Q: What chemical problem does this site on a dienelactone hydrolase family protein from Flavobacteriaceae pose?

A: It sets a strand, whose backbone offers hydrogen bonds, beside a helical surface that mixes greasy and polar side chains. A binder has to cover the greasy parts while leaving polar groups with a partner or with water. All structures and outcomes here are computed predictions, untested by experiment.

Q: The design is a 71-residue minibinder, and these are the sequences.

Target: MAERLVILSDMLGSKSGLWITSYLGYLQQYYDIVYYDSQQLANIDVPIKTLENIEAAFMEGGIDTAVAHLLKKEDVSSHYLTFCAGGNIAWKAGRMGLPMKSLTAVSPLDLSAQTDMPDCPVKLVYGANDHYLRPSDEWIARLAVPTEVIPGFGHQLYSDEKIIQKICKDLLDSLLNRQYQKL

Starting binder: MSEAEKIYEELLEEAEKKATDYDPKDNKATFTLPNGHSITITLSSDDDDAYDILLSFFATILRFELSLKSQ

The two are predicted to dock like this:
Amino acid sequence: MAERLVILSDMLGSKSGLWITSYLGYLQQYYDIVYYDSQQLANIDVPIKTLENIEAAFMEGGIDTAVAHLLKKEDVSSHYLTFCAGGNIAWKAGRMGLPMKSLTAVSPLDLSAQTDMPDCPVKLVYGANDHYLRPSDEWIARLAVPTEVIPGFGHQLYSDEKIIQKICKDLLDSLLNRQYQKL
Amino acid sequence: MSEAEKIYEELLEEAEKKATDYDPKDNKATFTLPNGHSITITLSSDDDDAYDILLSFFATILRFELSLKSQ
Repeated sequence: MAERLVILSDMLGSKSGLWITSYLGYLQQYYDIVYYDSQQLANIDVPIKTLENIEAAFMEGGIDTAVAHLLKKEDVSSHYLTFCAGGNIAWKAGRMGLPMKSLTAVSPLDLSAQTDMPDCPVKLVYGANDHYLRPSDEWIARLAVPTEVIPGFGHQLYSDEKIIQKICKDLLDSLLNRQYQKL
Repeated sequence: MSEAEKIYEELLEEAEKKATDYDPKDNKATFTLPNGHSITITLSSDDDDAYDILLSFFATILRFELSLKSQ
């Protein structure tokens, strides 16, 4: 049986562009994949679809709605790869009992309200230029959450082909390492 | 039209033939690849072009698979 990977989109989902298909293309070799558009999970419905209005909808209840839907839809322990708001959804859902084998969250939105880790290995990935969303050194140290900061990139690093290949390689390496450590 | 665009259009037609489990209520489809792995995609329900986006995702994945076999 192939491993199972759940992918949660950024705030724009399918409208963010076709960069997600590179992740799907590389990762389908190793996983059965379930991809969710985070707006669909969050029931985002704003009259004027600006980034500001969409972000406000996520922060004003959309993340909590998406957590509730994800908990209802997913009951099999799976690996998670998330982008932007998707990371906030998965982190909070994990704290509420979502069964996760691992979480790789690329450019999640502000996590400073989170005081405890999900019960799984977690890795955060940020671009160095993602100044306002990147967690403080104090928060990282307090939670002991592994965090990689990549020079030369901003919030949308996950759409760059070199970063896509790096993240996909790192996911595979982590999967093999976890298997070797399992008793 | 470039050769790459012609190949992509052919992959879109193949993806449409294989899109058998489309659920329009959730804009959800499952594709089983020749290697036996599956991909389930769920898109926003307020998007009129969600089916075309699903097909483009699957066509792009078929292109990756064909590229891997040619190596």

How do the two meet?

A: The binder's second strand pairs with the target strand around Ile33 and Tyr35, while its second helix lies across the target's Leu18 to Tyr26. Each variant is built on the incumbent, the best design so far, and compared with it.

Q: What does S38K do, in the binder's second strand?

A: It scores level with the starting design, which stays the incumbent. Ser38 and Lys38 both hydrogen-bond to the target's Asp32 and Ile33 through their backbone, which probably makes the side chain a minor matter.

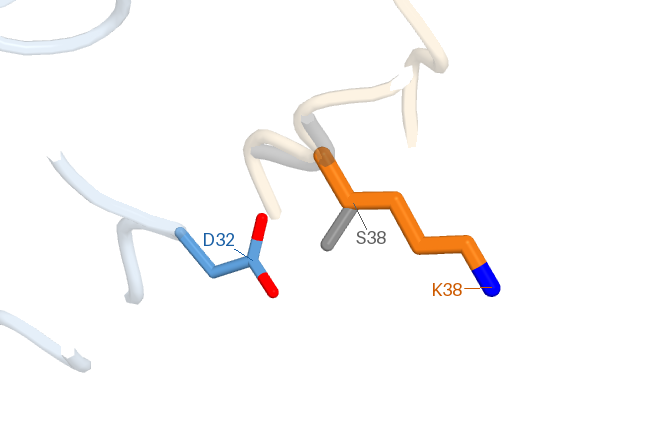
S38K near the target's Asp32, with the old side chain gray, the new one orange and target residues blue. These views use one predicted model apiece and draw its polar contacts as dashes; the text goes by what most predictions agree on, which may be fewer bonds.

Q: And I53M, in the second helix?

A: Again the result is a tie, and Ile53 stays. Isoleucine only grazes the target's Ser14 and Lys15. The longer methionine settles against Ser14, but covering a small polar residue apparently earns little.

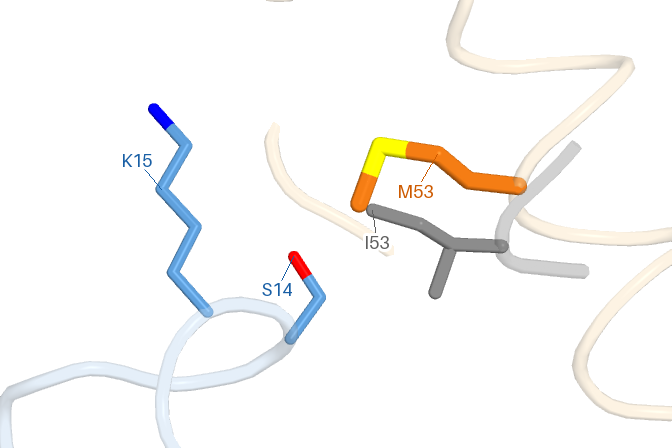
I53M beside the target's Ser14 and Lys15.

Q: What about E65I, further along that helix?

A: It outperforms the incumbent in silico by a large margin and takes its place. Glu65 has no lasting contact with the target, whereas Ile65 rests against Gln28. The binder's Leu68 also reaches the target's Tyr26, although binder Ile39 loses touch with Ile33 and binder Asp47 loses its salt bridge to Lys15. A nonpolar side chain is cheaper to take out of water than a carboxylate, so it plausibly lets this end of the helix lie against the target.

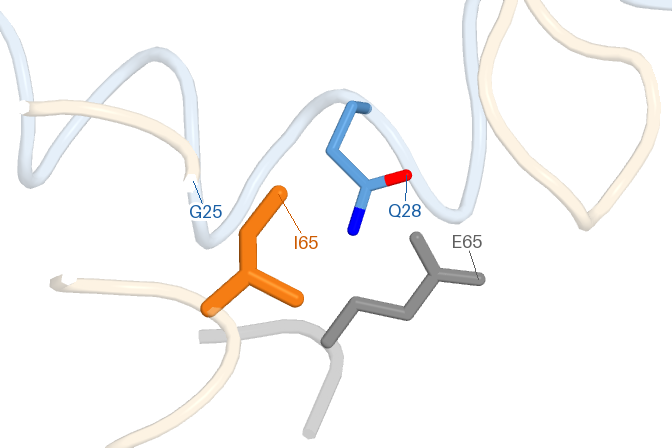
E65I with the target's Gly25 and Gln28.

Q: How does L33M/T60H fare, in the first strand and second helix?

A: This variant scores above the incumbent, and both mutations are carried forward. Met33 leans on the target's Gln28 as leucine does. Thr60 touches the target's Thr21, while the larger His60 reaches Leu18. The binder's His37 and Ile65 also pick up Tyr31 and Gly25, respectively. Broader coverage may explain the gain, but neither mutation can be credited alone.

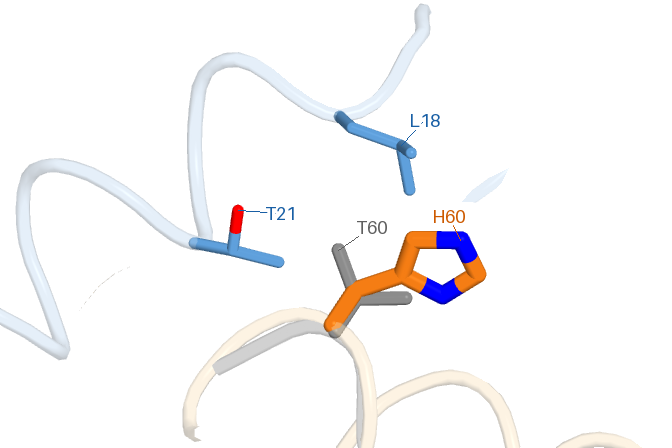
T60H with the target's Leu18 and Thr21.

Q: What happens with I53E?

A: It outperforms the incumbent in silico, so Glu53 is kept. Neither isoleucine nor glutamate holds a steady contact with the target here, so local contacts do not explain the result. Elsewhere, the backbone of the binder's Asp26 gains a hydrogen bond to the target's Gln40, and the benefit may be indirect.

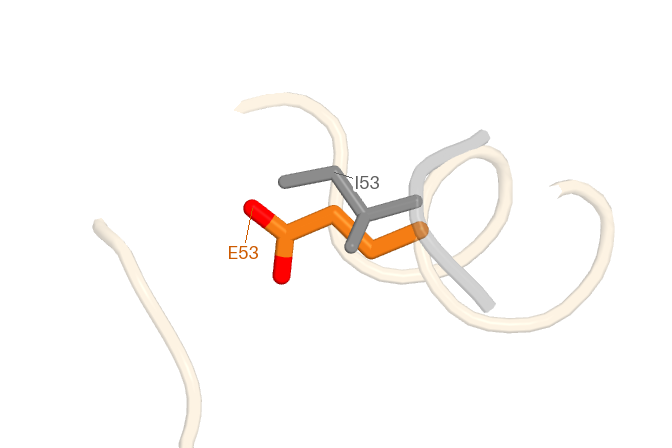
I53E, with no target residue near enough to be drawn.

Q: And S44N/I61T, in the loop after the second strand and in the second helix?

A: The pair scores about even with the incumbent and is not adopted. Ser44 touches the target's Gln40 and bonds to Asp37 through its backbone. Asn44 lacks that bond here, but lies against both residues and hydrogen-bonds to Gln39. Thr61 keeps the contacts of Ile61 with Thr21 and Leu24, while the binder's His60 slips off Thr21. The changes may be small, or may offset each other.

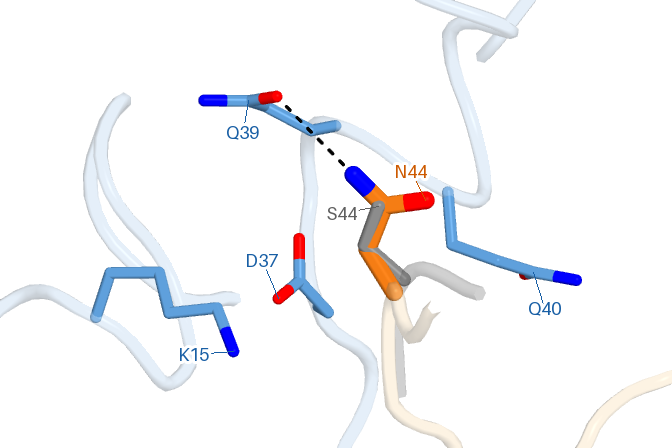
S44N among the target's Lys15, Asp37, Gln39 and Gln40.

Q: What does T42Y do in the pairing strand?

A: The variant neither gains nor loses appreciably, so Thr42 remains. Tyrosine keeps the backbone bonds to the target's Tyr35 and Asp37 and the contacts with Tyr36 and Gln40, and adds Val34 and Lys73. The pairing seems to matter more than the extra surface covered.

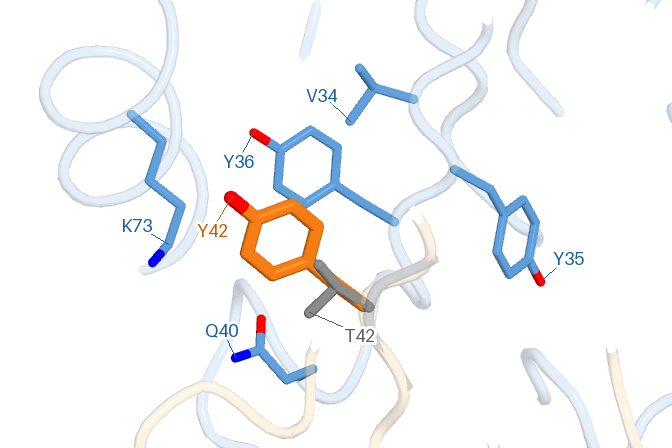
T42Y with the target's Val34, Tyr35, Tyr36, Gln40 and Lys73.

Q: What about S44N by itself?

A: It scores on a par with the incumbent, and Ser44 stays. This time Asn44 retains the backbone bond to the target's Asp37 while adding the hydrogen bond to Gln39. Such a bond may do little more than replace one to water. The tie also suggests that I61T is close to neutral in the earlier pair.

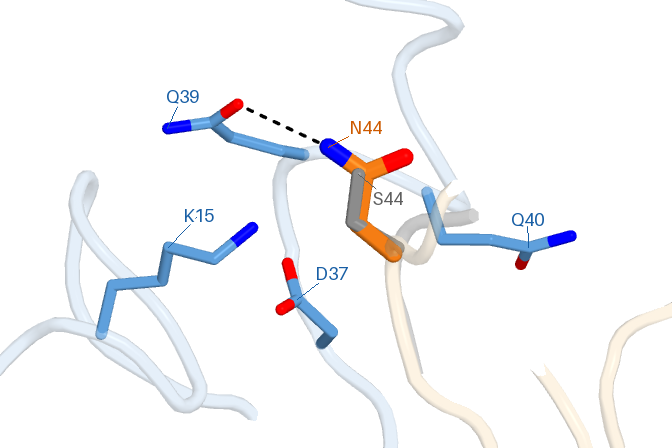
S44N alone, near the target's Asp37, Gln39 and Gln40.

Q: How does M33S/I41F go, with a mutation in each of those strands?

A: It underperforms in silico and is dropped. Ser33 still touches the target's Gln28 and now hydrogen-bonds to it. Phe41 lies against the target's Tyr35, which Ile41 only brushes, and the binder's Asn35 and Thr42 gain contacts too. These additions do not explain a decline. Lost nonpolar bulk at 33 or crowding at 41 could be responsible, but the two cannot be separated.

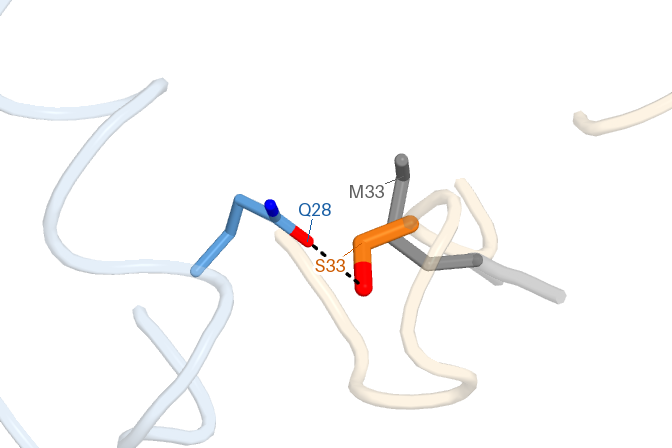
M33S beside the target's Gln28.

Q: And H37Y/T42I, both in the second strand?

A: The outcome is essentially unchanged, and the incumbent stands. Tyr37 keeps the contacts of His37 with the target's Ala2, Gln29 and Tyr31, but gives up Tyr30 and the hydrogen bond to the Gln28 backbone. Ile42 reproduces the contacts of threonine, and the binder's His60 leaves Thr21. The histidine's hydrogen bond appears dispensable, at least in this combination.

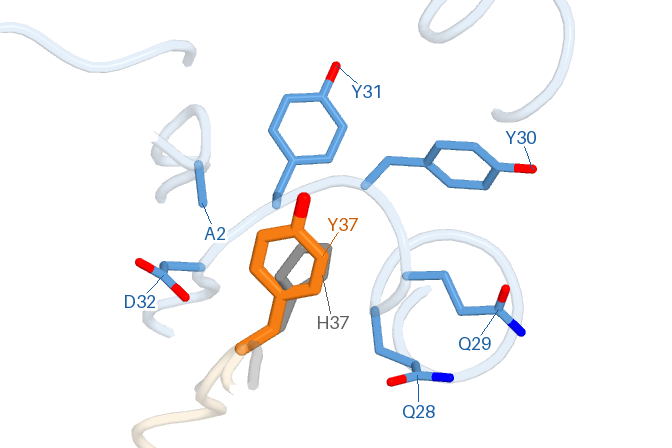
H37Y with the target's Ala2 and Gln28 through Asp32.

Q: What does H60Q do on the helix?

A: It matches the incumbent without displacing it. Gln60 touches the target's Leu18 and Thr21, as His60 does in the incumbent, and the binder's Ile39 regains Ile33. A polar side chain of similar reach seems to serve as well as the ring.

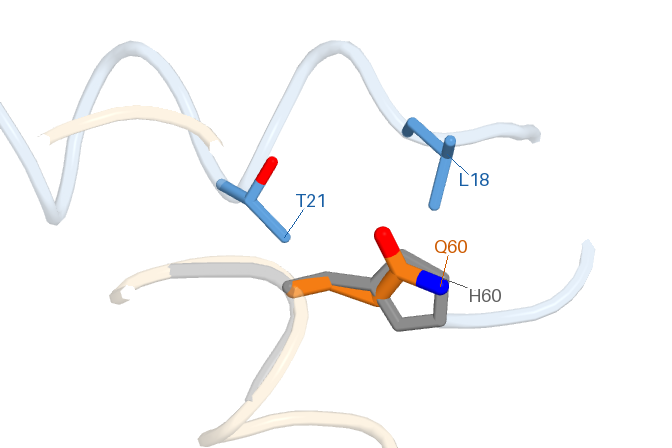
H60Q against the target's Leu18 and Thr21.

Q: What about S38K/I39E, at neighbouring strand positions?

A: This variant scores far below the incumbent and is discarded. It has no reliably predicted placement on the target, so its contacts cannot be read. In the incumbent, Ser38 pairs with the target strand and Ile39 sits against Gln28. Since S38K alone is neutral in the starting design, suspicion falls on I39E, which may bury a charge right beside the paired backbones.

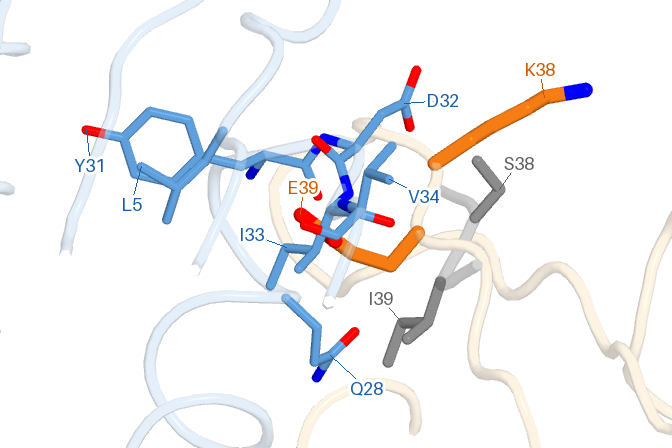
S38K/I39E laid onto the incumbent's pose, near the target's Gln28, Tyr31, Asp32 and Ile33.

Q: And D26E, in a binder loop?

A: The two designs score alike, so Asp26 is retained. Either acid forms a salt bridge with the target's Lys73 and a backbone hydrogen bond to Gln40. A loop and a flexible lysine can presumably absorb the extra methylene.

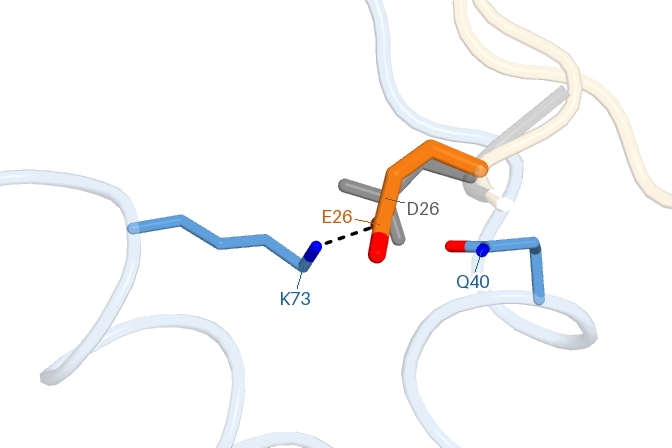
D26E with the target's Gln40 and Lys73.

Q: How does F57Y fare, in the second helix?

A: The incumbent scores above it and keeps Phe57. Phenylalanine nestles among the target's Ser14, Ile20, Leu24 and Tyr35, whereas tyrosine holds only Ser14 and Ile20. The added hydroxyl probably fits poorly in this largely nonpolar patch and shifts the ring.

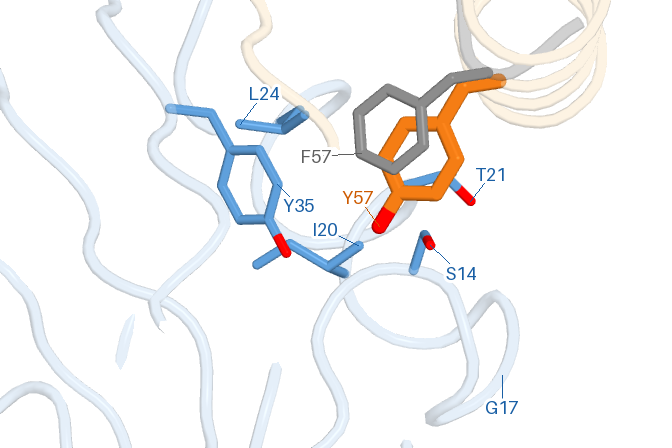
F57Y among the target's Ser14, Ile20, Thr21, Leu24 and Tyr35.

Q: What happens with M33S/L43R, in the first and second strands?

A: It underperforms heavily in silico and is set aside. No dependable binding arrangement emerges. In the incumbent, Met33 touches the target's Gln28 and Leu43 rests on Tyr35. A long, charged arginine could disrupt that nonpolar contact, but M33S also appears in an earlier losing pair, so the blame may be shared.

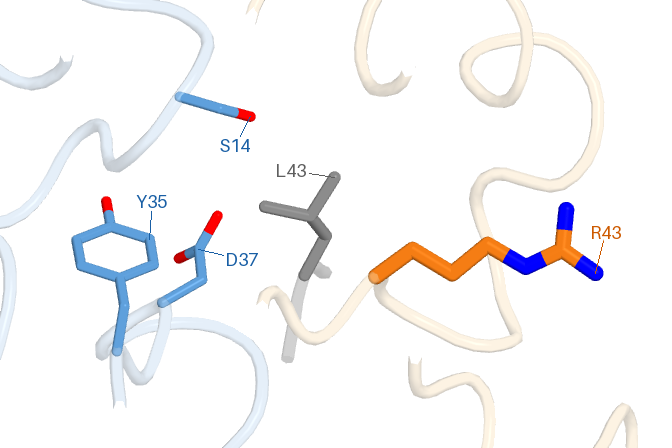
L43R laid onto the incumbent's pose, near the target's Ser14, Tyr35 and Asp37.

Q: And D26E/L43F?

A: It scores below the incumbent, and neither mutation is kept. Glu26 preserves the links to the target's Gln40 and Lys73 and is neutral alone, which points to L43F. Phe43 touches Ser14 instead of Tyr35, while the binder's Phe57 loses both of those residues and moves toward Thr21. The bulkier ring seems to crowd its neighbour out of place.

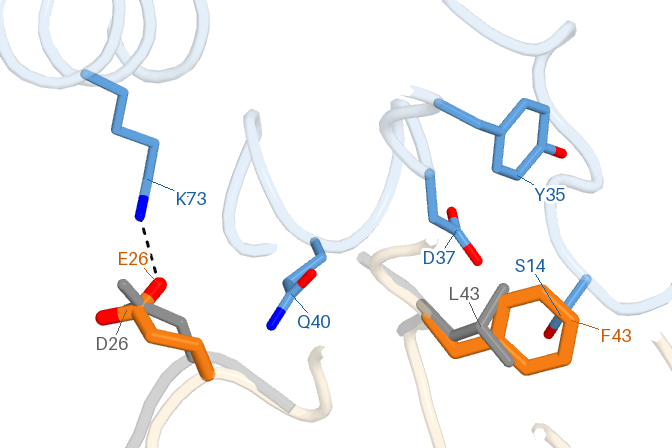
D26E/L43F with the target's Ser14, Tyr35, Asp37, Gln40 and Lys73.

Q: What does S38Y/F57E do?

A: The pair underperforms in silico, leaving the incumbent in place. Tyr38 keeps the backbone bonds and adds contact with the target's Asp32. Glu57 merely skims Ser14, abandoning Ile20, Leu24 and Tyr35. The binder's Asn35 gains a bond to the Gln28 backbone, but Leu43 loses Tyr35, His60 loses Thr21, and Asp46 loses its salt bridge to Lys49. Putting an acid in the nonpolar patch is the likelier cause, though neither mutation is isolated.

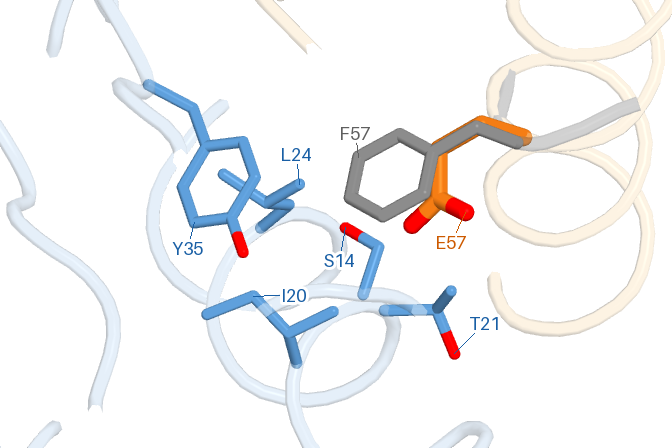
F57E among the target's Ser14, Ile20, Thr21, Leu24 and Tyr35.

Q: Which design comes out best overall?

A: The one carrying L33M/I53E/T60H/E65I. It scores far above the start, and its interface is predicted with confidence.

Final binder: MSEAEKIYEELLEEAEKKATDYDPKDNKATFTMPNGHSITITLSSDDDDAYDELLSFFAHILRFILSLKSQ

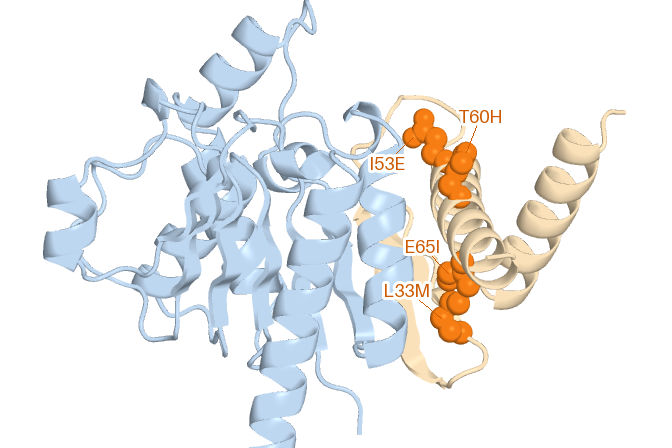
The final complex, with the target pale blue, the binder pale orange and side chains that differ from the start as orange spheres.

Q: What does this target want from a binder?

A: The predictions favor a paired strand with a largely nonpolar helix face beside it. Binder positions 38, 40 and 42 supply backbone hydrogen bonds to the target's Ile33, Tyr35 and Asp37, and the side chains at 38 and 42 have some freedom. Between them and just beyond, Ile39 and Leu43 appear to need moderate size and no charge.

On the helix, the predictions favor phenylalanine at 57, against the target's Ile20, Leu24 and Tyr35, and isoleucine over glutamate at 65, against Gly25 and Gln28. Phe64 and Leu68 extend that face to Tyr26. Histidine or glutamine suits position 60, and glutamate is preferred at 53 for reasons the contacts leave unclear. At the rim, either acid at 26 pairs with the target's Lys73.

The things to avoid are a hydroxyl on the ring at 57 and, judging from paired mutations, charge at 39, 43 or 57 and an aromatic ring at 43. Serine at 33 is also suspect. Extra contacts at the edges do not by themselves improve predicted binding.